# Shaping a nanobody against a HigA antidote protein

The target is the HigA family addiction module antidote protein from Pelagicoccus.

Target sequence: MGTICPGEILKEDYLDPLKISQNALGRALGVSPRAINEIVHGRRSITAQMSVRLGAYFRQSPRFWLNIQTECDIREALRSEKKLTAHIRPIGSVAEDPSGYGR

Starting nanobody, numbered sequentially along the chain: QVQLQESGGGLVQAGGSLRLSCAASGRTRLIYRTAWFRQTPGKEREFVAAIDSFDGETLYADSVKGRLTISRGNAKNTVSLQMNVLKPDDTAVYYCAALTFANLEEYDYWGQGTQVTVSS

Predicted complex (target, then binder):
Amino acid sequence: MGTICPGEILKEDYLDPLKISQNALGRALGVSPRAINEIVHGRRSITAQMSVRLGAYFRQSPRFWLNIQTECDIREALRSEKKLTAHIRPIGSVAEDPSGYGR
Amino acid sequence: QVQLQESGGGLVQAGGSLRLSCAASGRTRLIYRTAWFRQTPGKEREFVAAIDSFDGETLYADSVKGRLTISRGNAKNTVSLQMNVLKPDDTAVYYCAALTFANLEEYDYWGQGTQVTVSS
Repeated sequence: MGTICPGEILKEDYLDPLKISQNALGRALGVSPRAINEIVHGRRSITAQMSVRLGAYFRQSPRFWLNIQTECDIREALRSEKKLTAHIRPIGSVAEDPSGYGR
Repeated sequence: QVQLQESGGGLVQAGGSLRLSCAASGRTRLIYRTAWFRQTPGKEREFVAAIDSFDGETLYADSVKGRLTISRGNAKNTVSLQMNVLKPDDTAVYYCAALTFANLEEYDYWGQGTQVTVSS
């Protein structure tokens, strides 16, 4: 399964080519440069608030960076898919209350 | 931000084979899924096959299942469509398209297309 790295994309596809330092990005977004550094190194997740900030700055959808982060998080969770889902039965395999949820 | 270029189209007799290639450039890390569509004059583009960038999962239209195979190409950032047992009905312009993280619901990036013509 492939690995997606939001911090790597930010640094290699945006910051480096555009000659924007992590300190300058922090100033432009109104956040600490430490937060930017931690995102770039994969130690901090991109939150919805950060995604909105990055989108405004780079003229992207407010969802753009969160989409990347979400895929990263799902792929990480899927590394343990067997364990996470071992005891889960798909809906529709048992009798269910017609007026209720499920099914 | 992403550019796509198809190649490998041409004229082939029915029953023959052809291999199409799609080369991506630009910010290719943003590509979530690469797909092939085809179009005949006067009709809407028809989905053919897709492959996910990160896990290689594939999806095929029912009309091409078993005859066409999408895979990662030998060259970096390429996707191939192997087309076997070609029929005149496969005649179309074939387009490569990409889903990126900018919009996971619509293919926003398209190549210019490559013509495939299958003679009887």

All structures and outcomes here are computed rather than measured, and real binding may differ.

## Step 1: R33E/F101L

For R33E/F101L, the predicted binding verdict is strongly unfavorable. In the starting nanobody, F101 of CDR3 lies against target I4, N67, I68 and E71, and its backbone hydrogen-bonds to N67. Binder R33 has no steady partner. The variant cannot be placed reliably on the target. Losing the broad aromatic ring is a plausible cause, although the charge reversal at position 33 may contribute. The starting design remains the current lead.

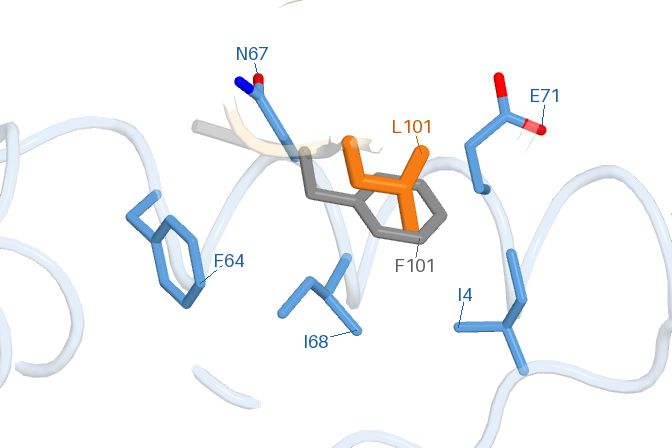
F101L, with the old side chain in gray, the new one in orange, and target I4, F64, N67, I68 and E71 in blue. Dashes in these pictures mark polar contacts in a single prediction; the description keeps to bonds found in a majority of the models.

## Step 2: R29V/F101Q

According to the model, R29V/F101Q likely diminishes binding greatly. Binder R29, in CDR1, rests on target I9 and forms salt bridges with E12 and D13. Valine cannot pair with these acids, and glutamine puts a polar amide in place of the binder's F101 ring. Either loss could explain why no dependable complex emerges.

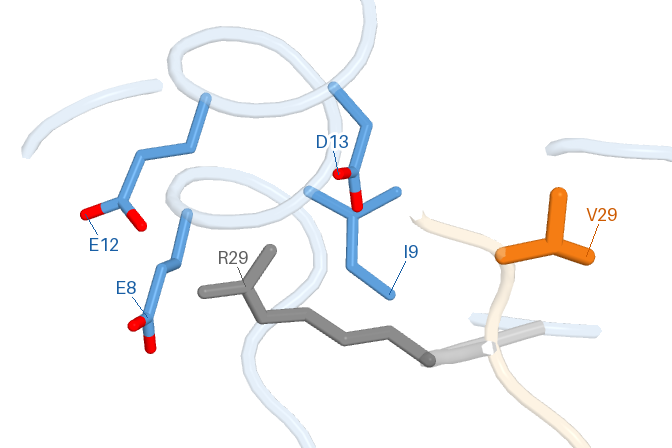
R29V laid onto the earlier design's pose, beside target E8, I9, E12 and D13.

## Step 3: R29K/F54L

With R29K/F54L, computed binding comes out far weaker than for the current lead. Lysine keeps the charge of binder R29 but lacks its flat, multiply hydrogen-bonding guanidinium group. Leucine stays hydrophobic but lacks the ring that F54, in CDR2, sets against target I4 and R75. The model finds no convincing arrangement, suggesting that shape matters at one or both positions.

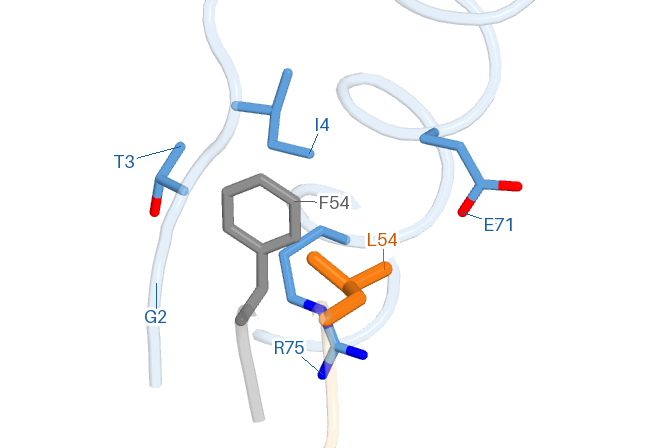
F54L near target G2, T3, I4, E71 and R75.

## Step 4: L30F/D55L

The L30F/D55L variant's engagement with the target is expected to fade. Binder F30 keeps leucine's contact with target F64 and adds I9. Binder L55 reaches target L78, whereas aspartate only grazes M1 and R75. However, binder R27 gives up its hydrogen bond to the target's D13 backbone and its packing against D13 and Y14, gaining a hydrogen bond to Y14 instead. That disturbance may outweigh the added hydrophobic contact.

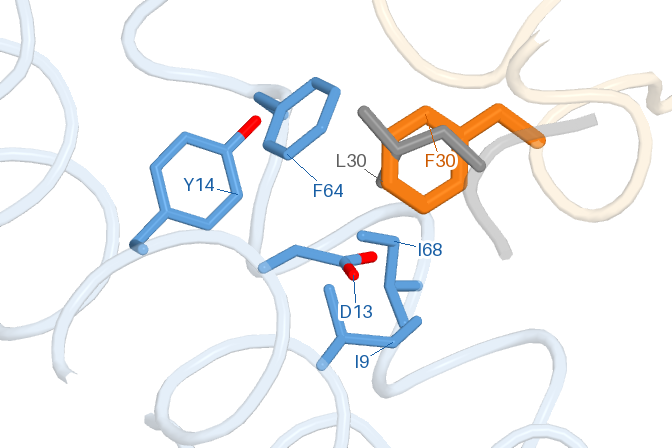
L30F among target I9, D13, Y14, F64 and I68.

## Step 5: Y32H/L59N

Looking at Y32H/L59N, the modelled binding verdict is favorable. Binder Y32 simply leans on target E71, while histidine keeps that contact and hydrogen-bonds to both E71 and R75. Binder position 59 goes from no steady contact to brushing target R103. In CDR2, D52 and D55 gain salt bridges with target R75, and F54 meets target T3.

Histidine can both donate and accept hydrogen bonds, which may suit this patch of mixed charge, though its effect cannot be separated from that of L59N. Both replacements enter the current lead.

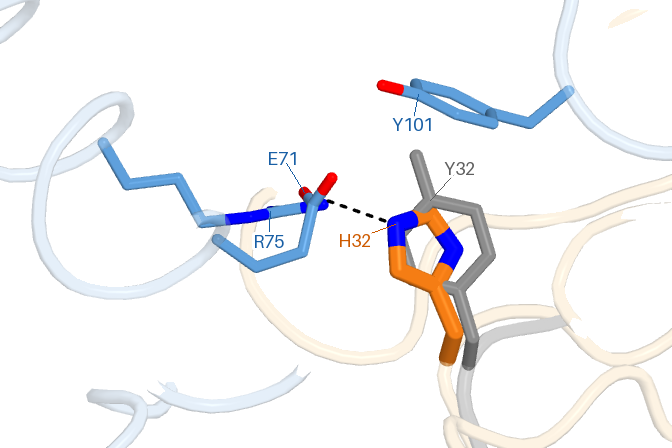
Y32H beside target E71, R75 and Y101.

## Step 6: R33K/L104M

From what the model says, R33K/L104M likely enhances binding. In CDR3, L104 touches target N67 and Y101, while the more flexible methionine touches N67 and E71. Binder R33 only skims target G102, and lysine has no lasting contact. Meanwhile, binder H32 loses its hold on target E71, and binder F47 leaves target R103. These contacts do not readily explain the gain. Both replacements are carried forward.

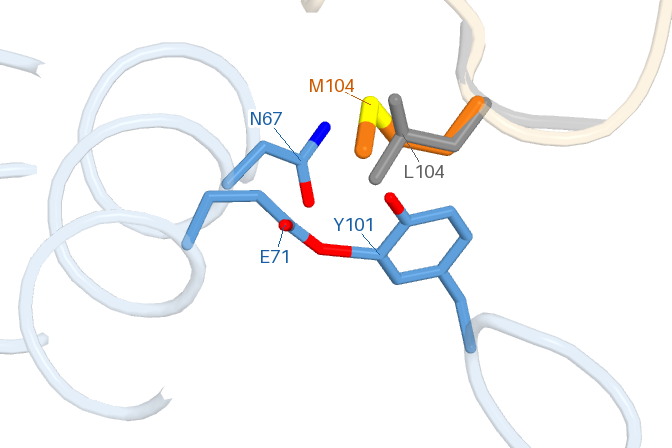
L104M with target N67, E71 and Y101.

## Step 7: L30W/A102I

With L30W/A102I, predicted binding is much weaker than for the current lead. Binder L30 and A102 both rest on target F64, approaching from CDR1 and CDR3. Enlarging both may overcrowd the space around that ring, but the variant has no trustworthy placement in which to check this.

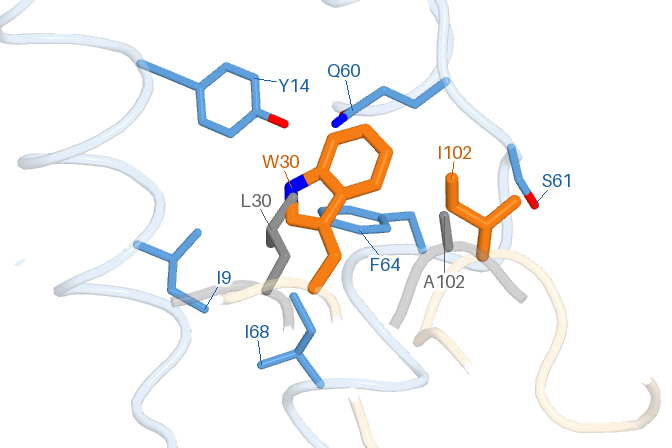
L30W/A102I near target I9, Y14, F64 and I68.

## Step 8: F54W/D55H

The F54W/D55H variant's engagement is predicted to weaken. Binder F54 lies along target G2, T3 and I4, with a hydrogen bond between its backbone and that of G2. In the variant the nanobody shifts, and W54 meets target C5, E71, C72 and R75, its backbone bonding to R75. Binder H55 trades aspartate's salt bridge with target R75 for a hydrogen bond to E71 and packing on R75 and L78.

Binder H32 also loses its bond to target R75, and binder D52 comes close to target E71. Repulsion between these two acids may be part of the cost.

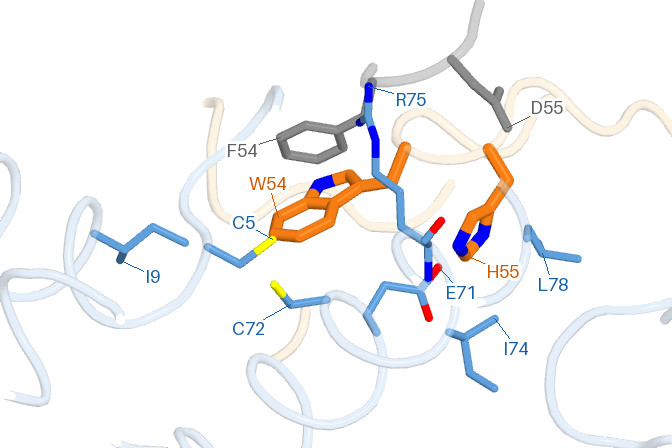
F54W/D55H among target C5, E71, C72, R75 and L78.

## Step 9: R27L/A102W

For R27L/A102W, the computed verdict on binding is heavily unfavorable. Binder L27 still touches target D13 but loses arginine's hydrogen bond to that backbone and its contact with Y14. Binder W102 sits on target F64, as alanine does. Gains elsewhere, including a salt bridge from binder R29 to target E12, do not compensate. The missing arginine, the added bulk, or both may be responsible.

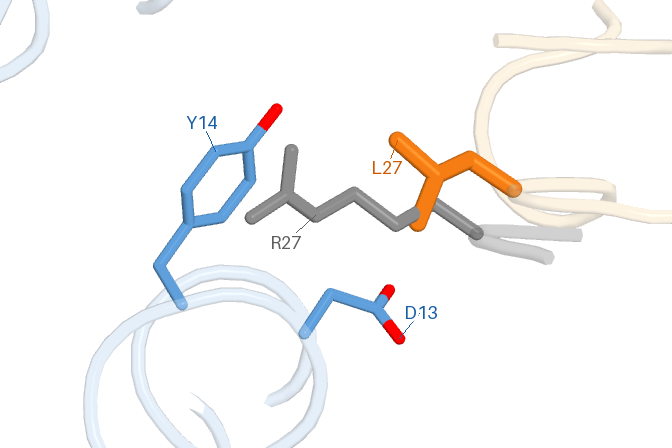
R27L beside target D13 and Y14.

## Step 10: D52N/D55T

The model indicates that D52N/D55T likely strengthens binding. Both binder aspartates give up salt bridges with target R75, and the nanobody settles differently. Its N52 hydrogen-bonds to target E71, while its T55 fits against target I74, R75 and L78. Binder H32 switches its hydrogen bond from target R75 to E71. Binder R27 gains a bond to target Y14 but stops packing on D13, binder R29 reaches target I4, and binder F54 loses its backbone bond to target G2.

Neutral side chains plausibly let CDR2 approach target E71 without repulsion, and threonine's methyl group suits the nonpolar surface nearby. Both replacements join the current lead.

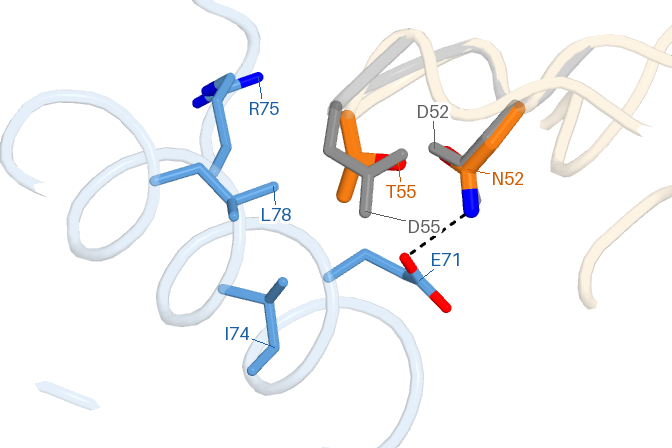
D52N/D55T, with the old binder laid onto the new pose, beside target E71, I74, R75 and L78.

## Step 11: R29S/H32Y

With R29S/H32Y, modelled binding comes out weaker than for the current lead. Binder S29 still touches target I4 and I9, but a hydrogen bond to D13 replaces arginine's salt bridges with E8 and D13, and contact with E12 disappears. The restored binder Y32 rests on target E71 without histidine's hydrogen bond. Since much of the packing survives, the lost polar interactions are the likelier cause.

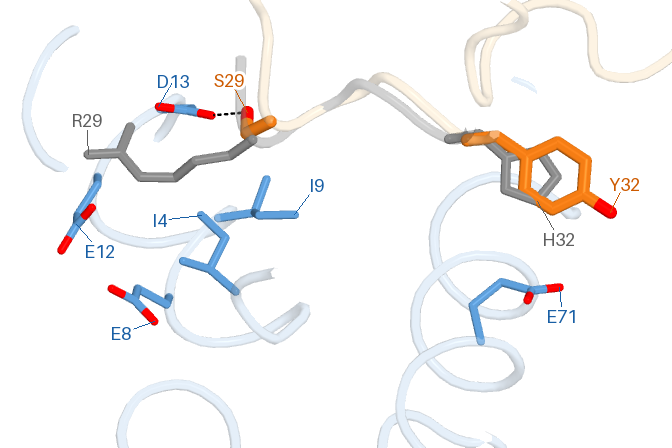
R29S/H32Y with target I4, E8, I9, E12, D13 and E71.

## Step 12: N52P/F101Y

The N52P/F101Y variant's engagement is expected to fall sharply. Proline cannot donate the hydrogen bond that binder N52 makes to target E71, and binder H32 loses its bond to that acid too. Binder Y101 keeps much of phenylalanine's packing, exchanges target F64 for I4, and hydrogen-bonds to R75 and, through its backbone, N67. Depriving target E71 of these partners may cost more than the new bonds return, and proline may also strain CDR2.

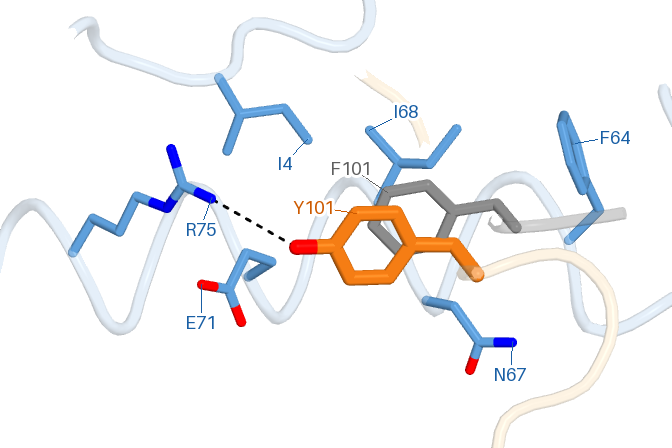
F101Y among target I4, F64, N67, I68, E71 and R75.

## Step 13: R29S/N52D

Looking at R29S/N52D, the predicted binding verdict is strongly unfavorable. Serine removes the charge that binder R29 presents to target E8 and D13, while binder position 52 becomes acidic again beside target E71. No reliable complex is found. Earlier leads accommodate D52, and R29S costs less when paired with H32Y, so the two changes may compound each other.

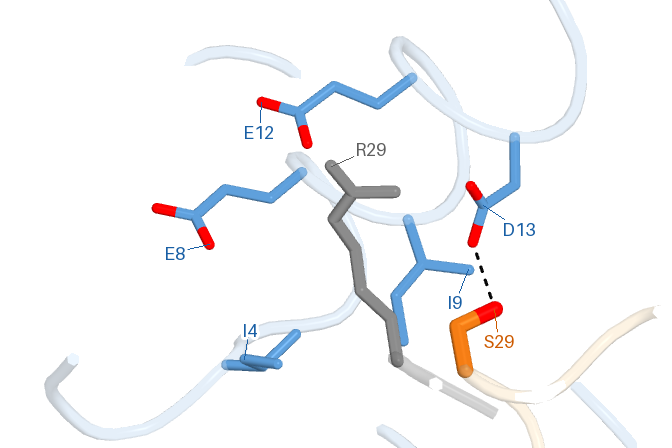
R29S near target I4, E8, I9, E12 and D13.

## Step 14: N52E/F101W

By the model's account, N52E/F101W likely reduces binding severely. Glutamate replaces the binder's hydrogen-bond donor to target E71 with a like charge. Tryptophan needs more room than binder F101 occupies among target F64, N67, I68 and E71. Repulsion and crowding are both reasonable suspects, but the variant's position is too uncertain to tell them apart.

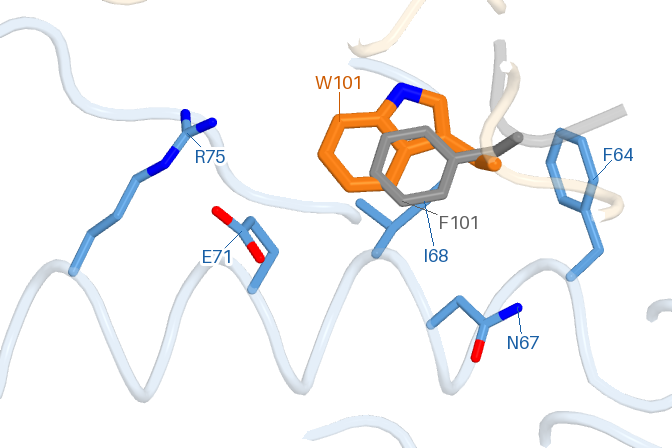
F101W beside target F64, N67, I68, E71 and R75.

## Step 15: L30V/F54W

With L30V/F54W, computed binding falls below that of the current lead. The shorter binder V30 keeps target F64 but no longer reaches I9. Binder W54 retains phenylalanine's contacts with target I4, I68, E71 and C72 and adds I9 and R75. Binder R29, F101 and A102 also gain interactions, while binder T55 loses target I74. The contacts give no clear explanation, though the larger ring may disturb its neighbor's fit.

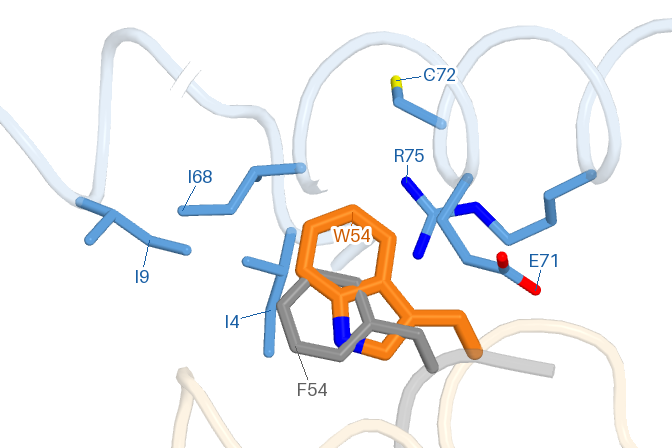
F54W among target I4, I9, I68, E71, C72 and R75.

## Step 16: R27V/R29F

The R27V/R29F variant's engagement is predicted to fade drastically. In the current lead, R27 hydrogen-bonds to target Y14 and the D13 backbone, and R29 pairs with target E8 and D13. Neither hydrophobic side chain can do this work, which probably explains why the model cannot settle on a complex.

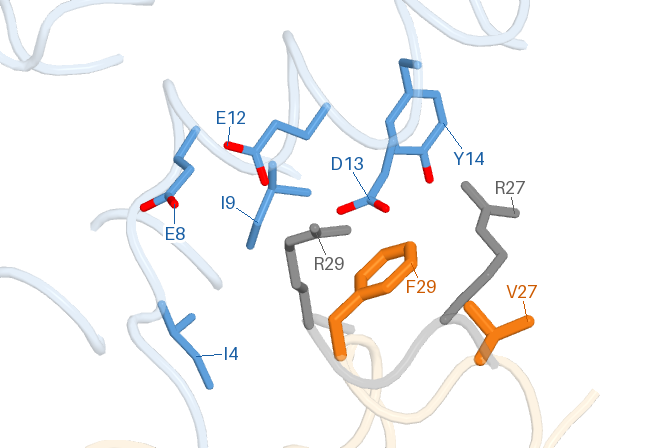
R27V/R29F facing target I4, E8, I9, E12, D13 and Y14.

## Step 17: R29W/M104Q

For R29W/M104Q, the modelled verdict on binding is deeply unfavorable. Tryptophan offers ample surface but none of the charge that binder R29 brings to the target's acids. Glutamine makes binder position 104, where methionine lies on target N67, more polar. No credible placement results. Arginine loss fits the earlier pattern, though M104Q may share the blame.

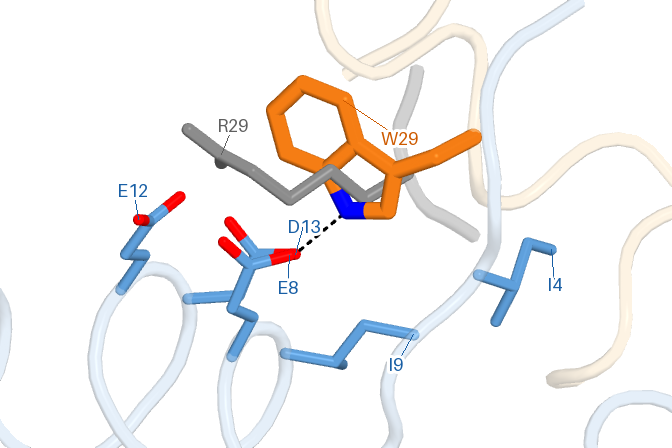
R29W near target I4, E8, I9, E12 and D13.

## The resulting design: Y32H/R33K/D52N/D55T/L59N/L104M

The best design is the lead from step 10, which also carries the replacements from steps 5 and 6. Its predicted binding is far better than that of the starting nanobody, and its interface is modelled with moderate confidence.

Final sequence: QVQLQESGGGLVQAGGSLRLSCAASGRTRLIHKTAWFRQTPGKEREFVAAINSFTGETNYADSVKGRLTISRGNAKNTVSLQMNVLKPDDTAVYYCAALTFANMEEYDYWGQGTQVTVSS

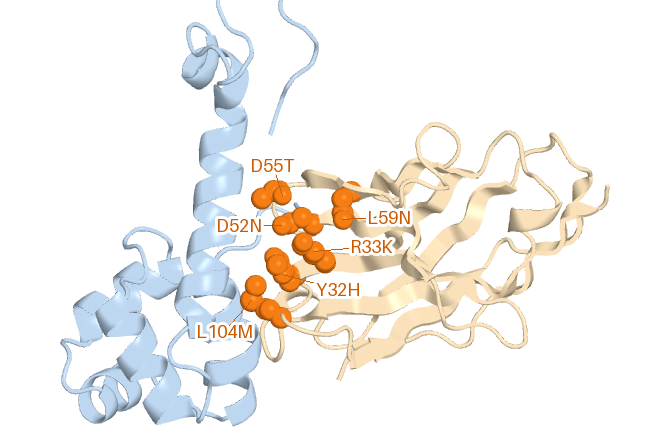
The whole final complex, with the target in pale blue, the binder in pale orange and the side chains that differ from the start as orange spheres.

## What this target wants from a binder

Because the replacements come in pairs, preferences at single positions are inferences. In CDR1, the predictions favor arginine at 27 for hydrogen bonds to target D13 and Y14, and arginine at 29 for the acidic helix face of target E8, E12 and D13. Every variant lacking either arginine fares worse, even the one with lysine at 29.

For packing, they favor leucine at binder position 30, against target I9 and F64, and phenylalanine at 54 and 101, around target I68 and E71. Alanine is preferred at binder position 102. Binder M104 with K33 is also favored, for reasons the contacts leave unclear.

Along the target helix from E71 to L78, the predictions favor compact polar residues: binder H32 and N52 to hydrogen-bond with target E71, and binder T55 to rest on target I74, R75 and L78. They argue against acids or proline at binder position 52, tryptophan at 30, 54, 101 or 102, and exchanging either phenylalanine for a smaller side chain. Extra contacts alone are a poor guide, since several variants gain them while predicted binding declines.